# A nanobody against a Lokiarchaeota Roadblock/LAMTOR2 protein

The target was a Roadblock/LAMTOR2 domain-containing protein from Candidatus Lokiarchaeota, possibly just one domain of it. The site lay mainly on helices near its two ends. All structures and binding changes described here were predicted by computation, and none was observed experimentally.

Target sequence: MSEEQLNFILKTLMNEVDGIQSVALVSREGLIVNSILEEDVSPMHIAAMSAIILSTCERVLLEFKKGELDVCIIQGTEGKFICMECGEDFILVCVLQEDARMDICFTKMRSTVVKVVELTEN

Starting nanobody (VHH): QVQLQESGGGLVQAGGSLRLSCAVSGIIFSDYSMYWYRQAPGKQRELVAIITTNGNTNYADSAKGRFTISRDNTKNTVYLQMDNLKPEDTAVYYCNALQDSDNYWGQGTQVTVSS

Here is the predicted structure of the unmutated complex.
Amino acid sequence: MSEEQLNFILKTLMNEVDGIQSVALVSREGLIVNSILEEDVSPMHIAAMSAIILSTCERVLLEFKKGELDVCIIQGTEGKFICMECGEDFILVCVLQEDARMDICFTKMRSTVVKVVELTEN
Amino acid sequence: QVQLQESGGGLVQAGGSLRLSCAVSGIIFSDYSMYWYRQAPGKQRELVAIITTNGNTNYADSAKGRFTISRDNTKNTVYLQMDNLKPEDTAVYYCNALQDSDNYWGQGTQVTVSS
């Protein structure tokens, strides 16, 4: 897996969406694979928390028979936290400013997932 | 039906130039980010250049300063100008269009750079 190619893909996402503060590709076990983080963001914390959030969201959907996970969104008063499945093994994570355009962010995150999956599974 | 058709590949001597084109039909071209990839024999396919819907560009390190991606939304065409070609640039070059999860690939065009 090319670290340069992954970083290029993540930088492109940050470049295309105003308001992304941090982006990470994380394993389902909660380990950083690649990231572009603000200085005060712990790689260990974002990775671990993202894995827990995604797993919990999957369990909720299963319990209430609402299908498979699409995206997890946490809306805070000062910003947003978004997790999206990235193939079978990874999670794409974005931390966003309060005023970031969510519709644009979802579209570009889905495109980013396509590119990461192409790189990691083929 | 979506079609991406690359052209402009061929044999060129080291130090030479080629301009690749990719004509796109069957989509609203201006909504898609456009990519050039390449794959050398025995190697993984690699991203070379991107041009976003806004016209912003980015390049792999191996392409910076030598390759230029551009687009013409009135002709539904993306271009890759390749200058100062090296034998290491020998590969099949692929055009790729992506919006959201709508992901389309061209068939590729061979570029061969002789020493």
């Amino acid at each position: 897996m090319s670290e340069e190619q992954l970083n290029f893909i993540l930088k492109t996402l940050m470049n295309e969406v105003d308001g992304i503060q941090s982006v990470a590709l994380v394993s389902r076990e909660g380990l950083i694979v690649n990231s572009i983080l603000e200085e005060d963001v712990s790689p260990m914390h974002i990775a671990a928390m993202s894995a827990i959030i995604l797993s919990t969201c999957e369990r909720v959907l299963l319990e209430f028979k609402k299908g498979e996970l699409d995206v997890c969104i946490i809306q805070g008063t000062e910003g947003k936290f978004i997790c999206m499945e990235c193939g079978e093994d990874f999670i794409l994570v974005c931390v966003l400013q309060e005023d970031a355009r969510m519709d644009i962010c979802f579209t570009k995150m889905r495109s980013t997932v396509v590119k990461v999956v192409e790189l990691t599974e083929n | 039906q979506v079609q991406l058709q690359e052209s402009g590949g061929g044999l060129v001597q080291a130090g030479g130039s080629l301009r690749l084109s990719c004509a796109v039909s069957g989509i609203i071209f201006s909504d898609y980010s456009m990519y050039w990839y390449r794959q050398a024999p025995g190697k993984q396919r690699e991203l070379v250049a991107i041009i976003t819907t806004n016209g912003n560009t980015n390049y792999a390190d191996s392409a910076k300063g030598r390759f230029t991606i551009s687009r013409d939304n009135t002709k539904n065409t993306v271009y890759l100008q390749m200058d100062n070609l090296k034998p290491e640039d020998t590969a099949v070059y692929y055009c790729n269009a992506l919006q959201d999860s709508d992901n389309y690939w061209g068939q590729g065009t061979q570029v061969t750079v002789s020493s």

Residues are numbered sequentially along each chain, not by an antibody scheme. On the target's N-terminal helix, F8 and T12 offered a packing surface beside acidic E16, and binder L47, I50, T52 and N58 covered this stretch. On the C-terminal helix, target T107, R110, S111, V114, K115 and E118 faced CDR3, together with binder Y35, Y37 and W105.

Every swap was made in the nanobody. Each design was built from, and compared with, the best one so far, called the working design.

## CDR2 and CDR3 across the two helices

The CDR2 pair N58T/Y59R was predicted to be neutral. Threonine lay against target F8 as asparagine had, and position 59 only grazed that ring as either tyrosine or arginine. Binder Y37 lost its packing against target K115, but little else changed, and the starting sequence remained the working design.

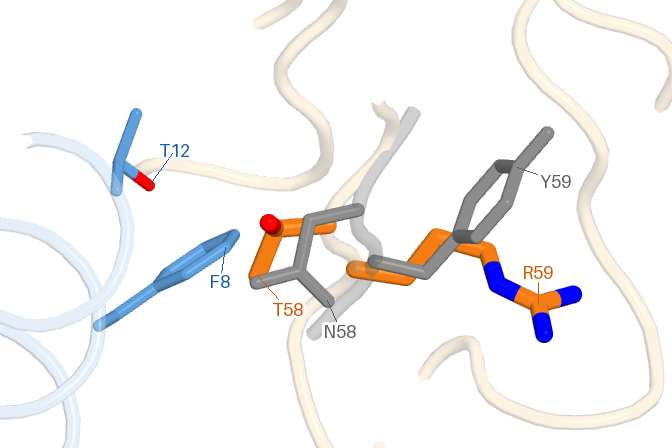
N58T/Y59R near target F8 and T12, with old side chains in gray, new ones in orange and target residues in blue. Only one of the repeated predictions is pictured each time, with dashes for its possible hydrogen bonds; the text goes by what most predictions agree on, which may be fewer bonds.

N58Y/L98S was predicted to be strongly deleterious, and no reliable complex emerged. Binder N58 had rested on target F8, while L98 in CDR3 had lain against target S111, V114 and K115. Serine is too small and polar to replace leucine's hydrocarbon surface, although this pair alone could not show which swap was responsible.

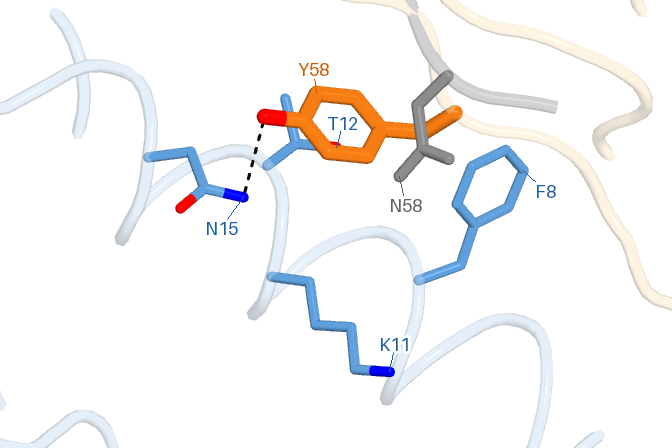
N58Y beside target F8, K11, T12 and N15.

For Y59S/N96Q, the prediction was also strongly deleterious, with the binding pose left uncertain. Binder Y59 had hardly met the target, whereas N96 in CDR3 had hydrogen-bonded to target K115. Glutamine keeps the amide but carries it one carbon farther out, which may have spoiled that geometry. Losing the tyrosine ring could also have mattered.

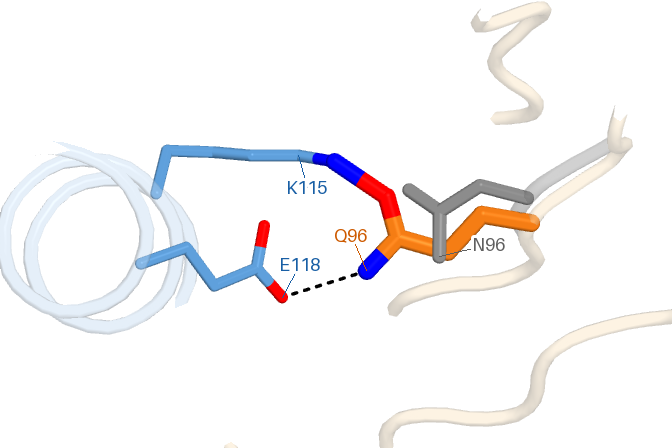
N96Q beside target K115 and E118.

N96D/D100F, both in CDR3, was predicted to be strongly deleterious and gave no dependable pose. Besides the N96 bond to target K115, it altered a well-connected residue. Binder D100 had packed against target T107 and R110, formed a salt bridge with R110 and hydrogen-bonded to S111 through backbone atoms. Phenylalanine replaced its charge with a bulky ring, a plausible cost that could not be separated from that of N96D.

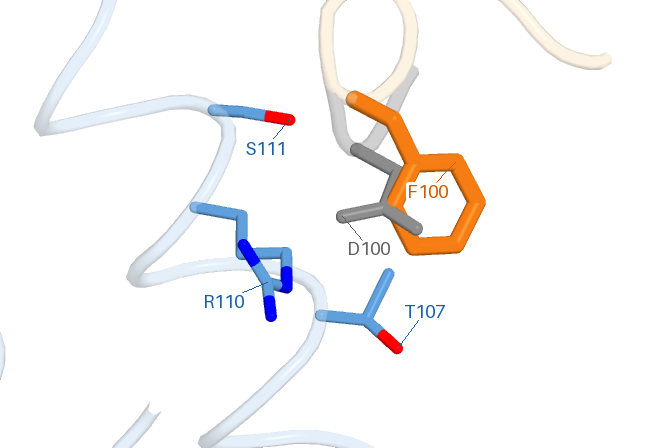
D100F beside target T107, R110 and S111.

On its own, N58Q was predicted to be deleterious. Asparagine had sat against target F8, but the longer amide left the complex too uncertain to assign contacts. The old packing did not explain why so modest a change should hurt.

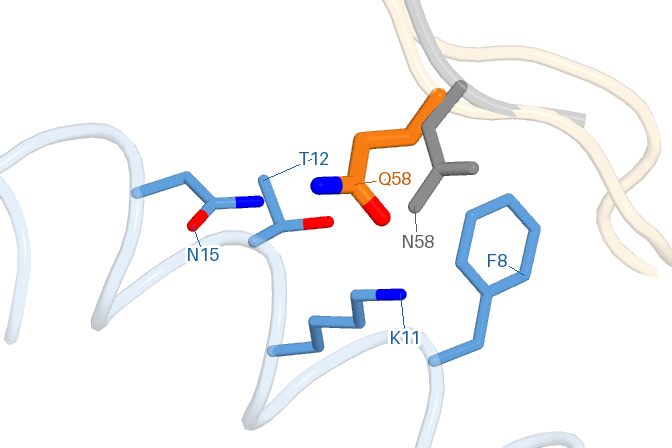
N58Q beside target F8, K11, T12 and N15.

N96K/L98E was predicted to be strongly deleterious, with no trustworthy placement on the target. It put a positive charge where asparagine had bonded to the positive target K115, and a carboxylate where leucine had covered target V114. Either mismatch could have been enough. The working design was still the starting sequence.

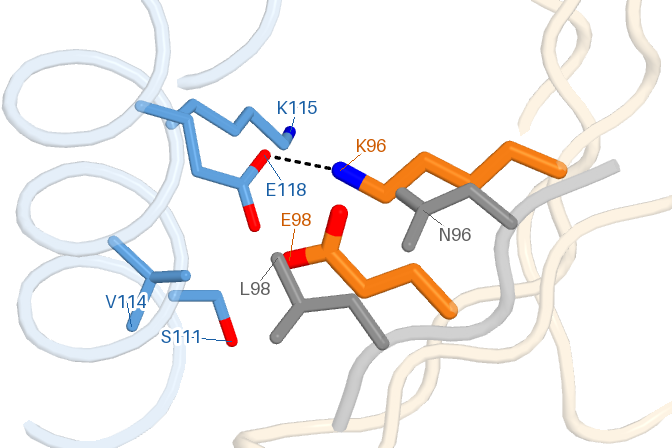
N96K/L98E near target S111, V114, K115 and E118.

## CDR3 along the C-terminal helix

The CDR3 swap N103E was predicted to be beneficial. Asparagine had packed against target V114 and hydrogen-bonded to target E118. Glutamate gave up those contacts for a salt bridge with target K115. It also sat near the like charge of E118, and binder W105 stopped packing against that residue, but the new ion pair apparently outweighed these costs. N103E entered the working design.

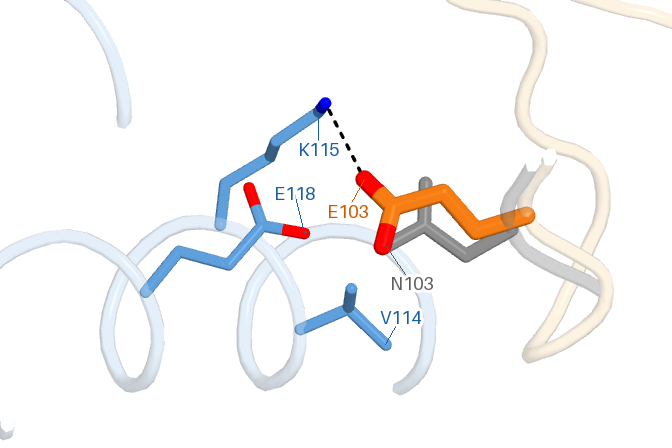
N103E beside target V114, K115 and E118.

L98H/Q99N was predicted to be strongly deleterious, and its pose was unresolved. Binder Q99 had only brushed target S111, so the more obvious change was the flat, polar histidine replacing leucine against target S111, V114 and K115. That was the likelier cause, though the pair did not prove it.

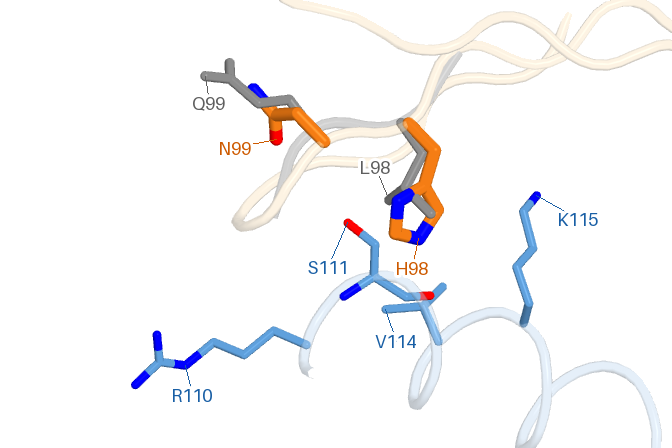
L98H/Q99N laid onto the earlier design's pose, near target R110, S111, V114 and K115.

With E103L, the predicted effect was strongly deleterious, and no credible complex formed. Leucine removed the charge next to target E118, but also the salt bridge to target K115. Since both asparagine and glutamate had made polar contacts here, the position seemed to need a side chain able to engage these charged neighbors.

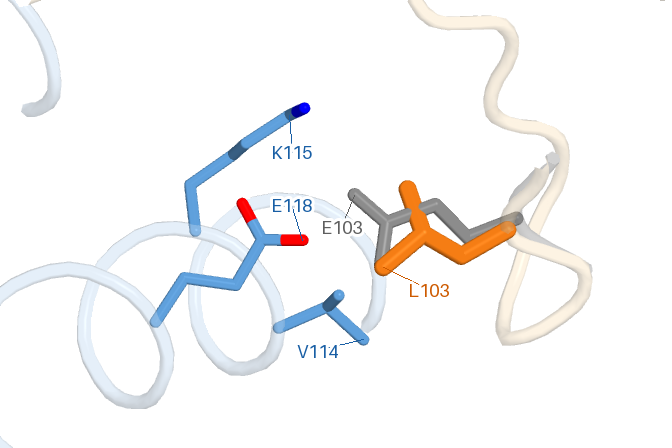
E103L beside target V114, K115 and E118.

L98S by itself was predicted to be strongly deleterious, again without a reliable pose. This isolated the leucine, whose branched side chain had covered target S111, V114 and K115. Losing that nonpolar packing probably undermined the interface, and it could account for the earlier N58Y/L98S result too.

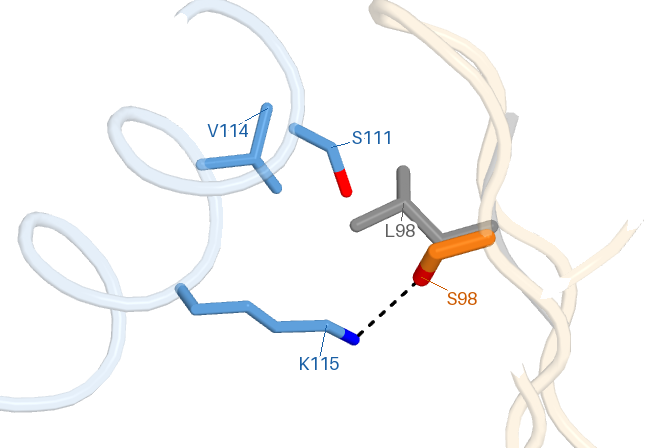
L98S beside target S111, V114 and K115.

Next door in CDR3, Q99Y was predicted to be beneficial. Glutamine had made only glancing contact with target S111, whereas tyrosine packed against target T107. The broad ring seemed to turn an underused position into added contact surface. The working design now carried Q99Y/N103E.

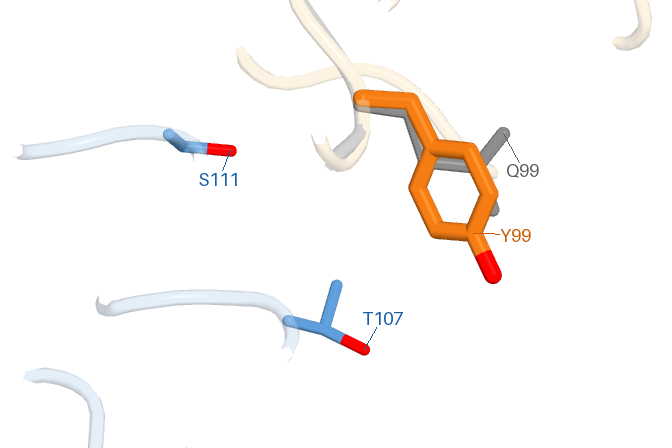
Q99Y beside target T107 and S111.

## The surfaces around target E16 and R110

N58Y/S101T was predicted to be beneficial. Where asparagine had packed only against target F8, tyrosine extended across F8, T12, N15 and E16 and hydrogen-bonded to E16. Binder T52 and N56 also gained hydrogen bonds to E16, while binder D61 lost its backbone bond to target E4.

In CDR3, threonine's extra methyl group suited the nonpolar surface of target V114 and the stem of R110, and T101 packed where serine had scarcely reached. Both swaps added contacts, so neither could take sole credit. The working design became N58Y/Q99Y/S101T/N103E.

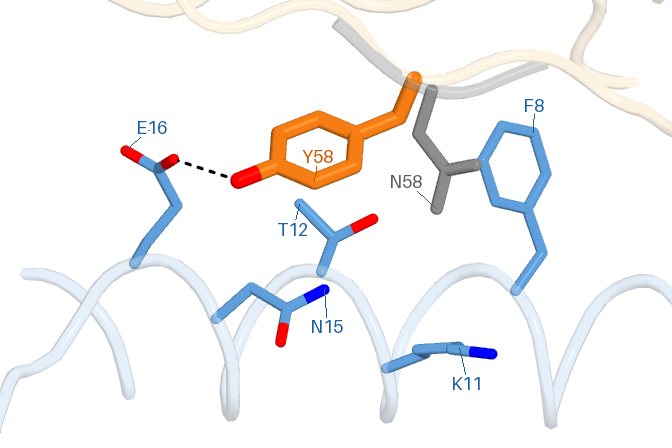
N58Y beside target F8, K11, T12, N15 and E16.

The pair L98K/Y99F was predicted to be strongly deleterious and could not be placed with confidence. Phenylalanine kept the ring that had met target T107, losing only the hydroxyl. Lysine brought a positive charge to the leucine's patch beside target K115, and looked the more disruptive swap given the other results at 98.

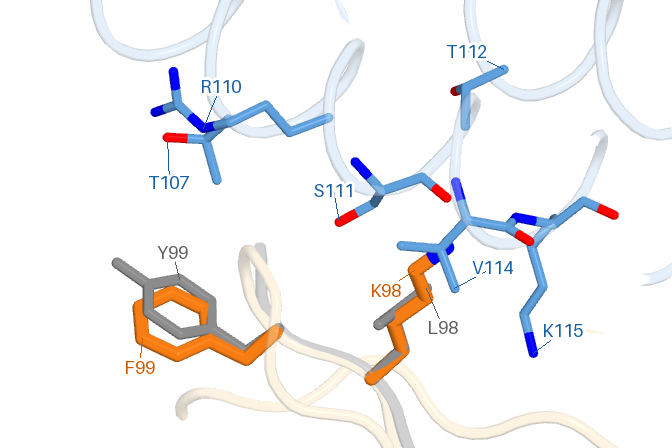
L98K/Y99F laid onto the earlier design's pose, near target T107, R110, S111, T112, V114 and K115.

For N56D/T101E, the prediction was deleterious. In CDR2, aspartate lost asparagine's hydrogen bond to target E16, as might be expected between carboxylates, and merely skimmed target N15. Glutamate at 101 still packed against target R110 but no longer against V114. The binder also lost the T52 bond to target E16, the L47 backbone bond to target Q5 and the Y58 packing on target T12. The cost could have come from either swap.

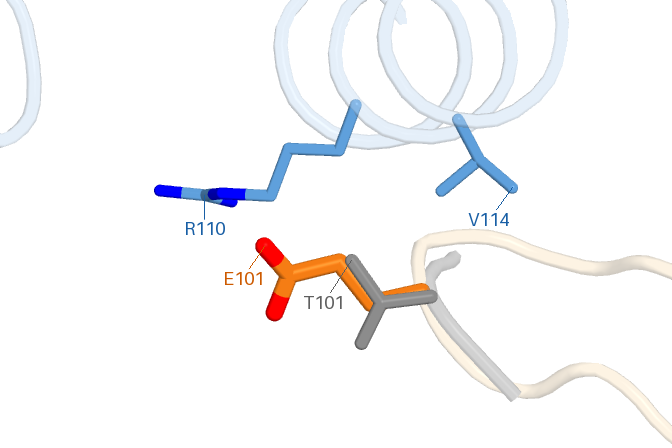
T101E beside target R110 and V114.

N56F/T101D was predicted to be strongly deleterious, leaving no dependable pose. Phenylalanine could not donate the hydrogen bond that N56 had given target E16, and aspartate lacked threonine's methyl group for packing against target R110 and V114. Any attraction to R110 was apparently not enough to offset the pair.

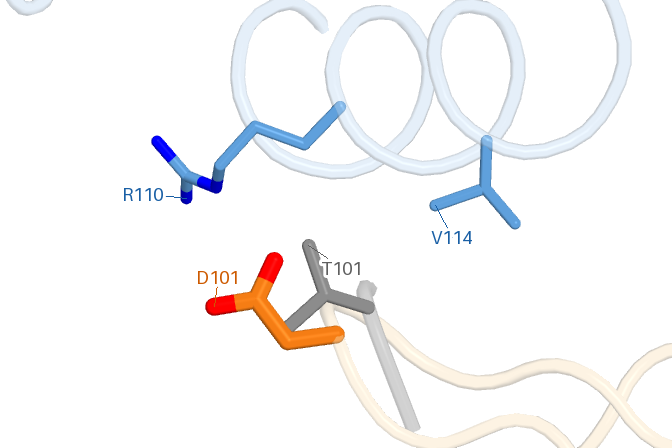
T101D laid onto the earlier design's pose, beside target R110 and V114.

## CDR contacts on both helices

In CDR1, Y35K was predicted to be strongly deleterious, with an uncertain pose. The tyrosine ring had lain against target K115. Lysine removed that flat surface and brought a like charge close, so lost packing and repulsion may both have contributed.

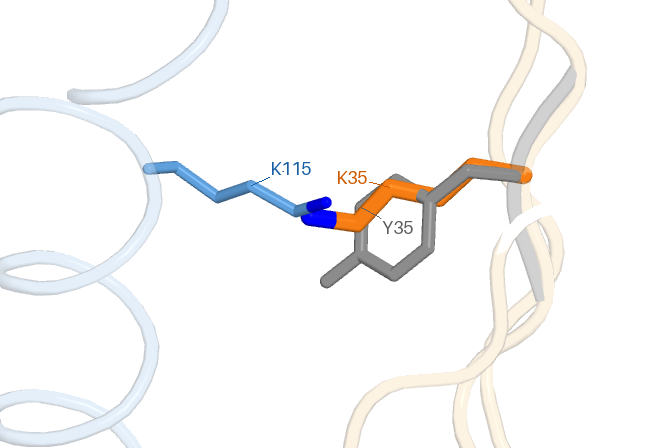
Y35K laid onto the earlier design's pose, beside target K115.

D100Q was predicted to be deleterious. In the working design, aspartate no longer showed its original salt bridge, but still packed against target T107 and R110 and bonded to S111. Glutamine kept a backbone hydrogen bond involving S111, yet lost the backbone-to-backbone bond and the packing. Binder T101 also lost its packing on target R110, and binder T52 its bond to target E16. The shorter, acidic side chain probably seated the loop better.

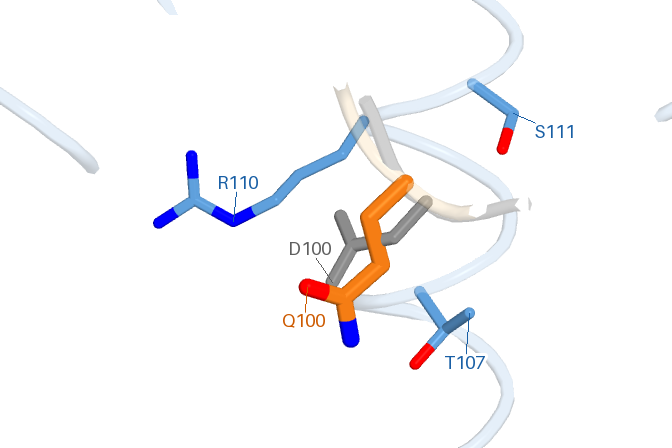
D100Q beside target T107, R110 and S111.

T52R/T101Y was predicted to be strongly deleterious and yielded no reliable complex. Both small threonines had fitted closely, T52 in CDR2 bonding to and packing against target E16, and T101 resting on target R110 and V114. Arginine could in principle pair with E16, but either large replacement may have crowded its site.

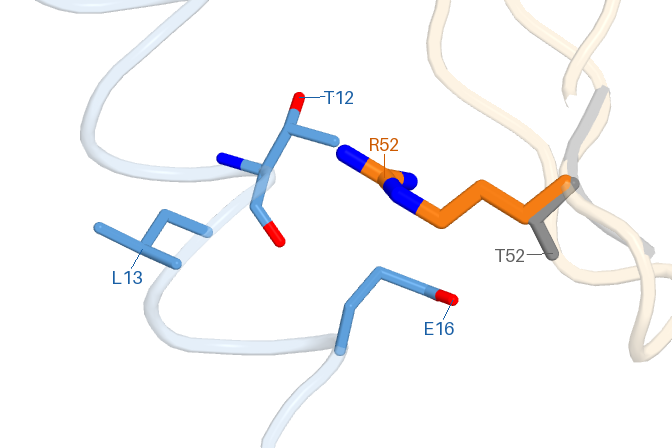
T52R laid onto the earlier design's pose, beside target T12, L13 and E16.

The swap Y58P was predicted to be neutral. Proline kept only the packing against target F8, and the hydrogen bonds from binder positions 52, 56 and 58 to target E16 disappeared. Meanwhile, binder T53 gained a hydrogen bond to target K108, and D61 regained its backbone bond to target E4. These may have compensated, suggesting that the E16 network was replaceable. The working design kept Y58.

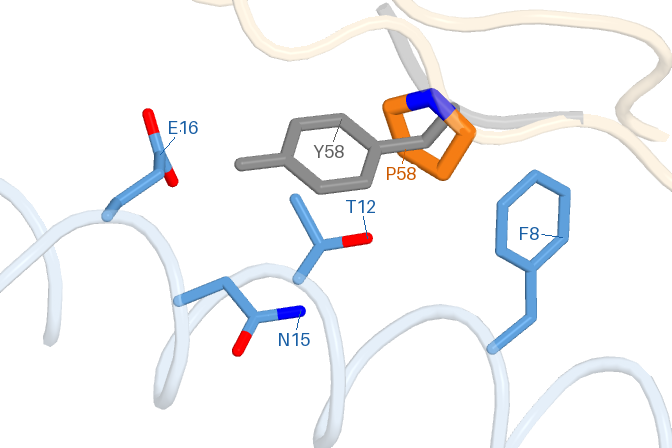
Y58P beside target F8, T12, N15 and E16.

## What the target wants from a binder

The best design overall was N58Y/Q99Y/S101T/N103E, predicted to bind far better than the start and with a confidently modelled interface.

Final sequence: QVQLQESGGGLVQAGGSLRLSCAVSGIIFSDYSMYWYRQAPGKQRELVAIITTNGNTYYADSAKGRFTISRDNTKNTVYLQMDNLKPEDTAVYYCNALYDTDEYWGQGTQVTVSS

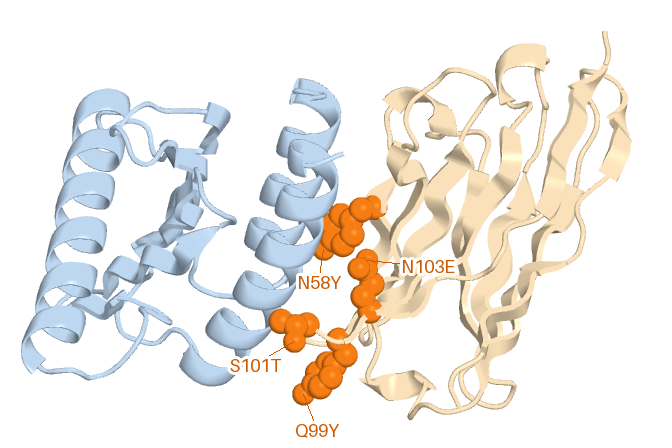
The whole final complex, with the target in pale blue, the binder in pale orange and side chains that differ from the start as orange spheres.

The predictions favored a binder built around target K115 and its neighbors. Binder Y35 and L98 supplied aromatic and aliphatic packing there, Y37 and N96 supplied hydrogen bonds, and E103 a salt bridge. Farther along that helix, they favored a tyrosine ring at 99 against target T107, a short aspartate at 100 by S111, and a small threonine at 101 against R110 and V114, though T101 was only tried alongside N58Y.

On the other helix, target F8 was covered by binder L47, I50, Y58 and A60, while T52, N56 and Y58 donated hydrogen bonds to target E16. Position 58 accepted tyrosine, proline and threonine in the designs described, each keeping contact with F8, but glutamine fared poorly.

The predictions argued against polar or charged replacements for L98, lysine at 35, leucine at 103 and glutamine at 100. Changes at 52, 56 and 96, and acidic or bulky residues at 101, were also disfavored, but only in paired swaps, so those cautions were less certain.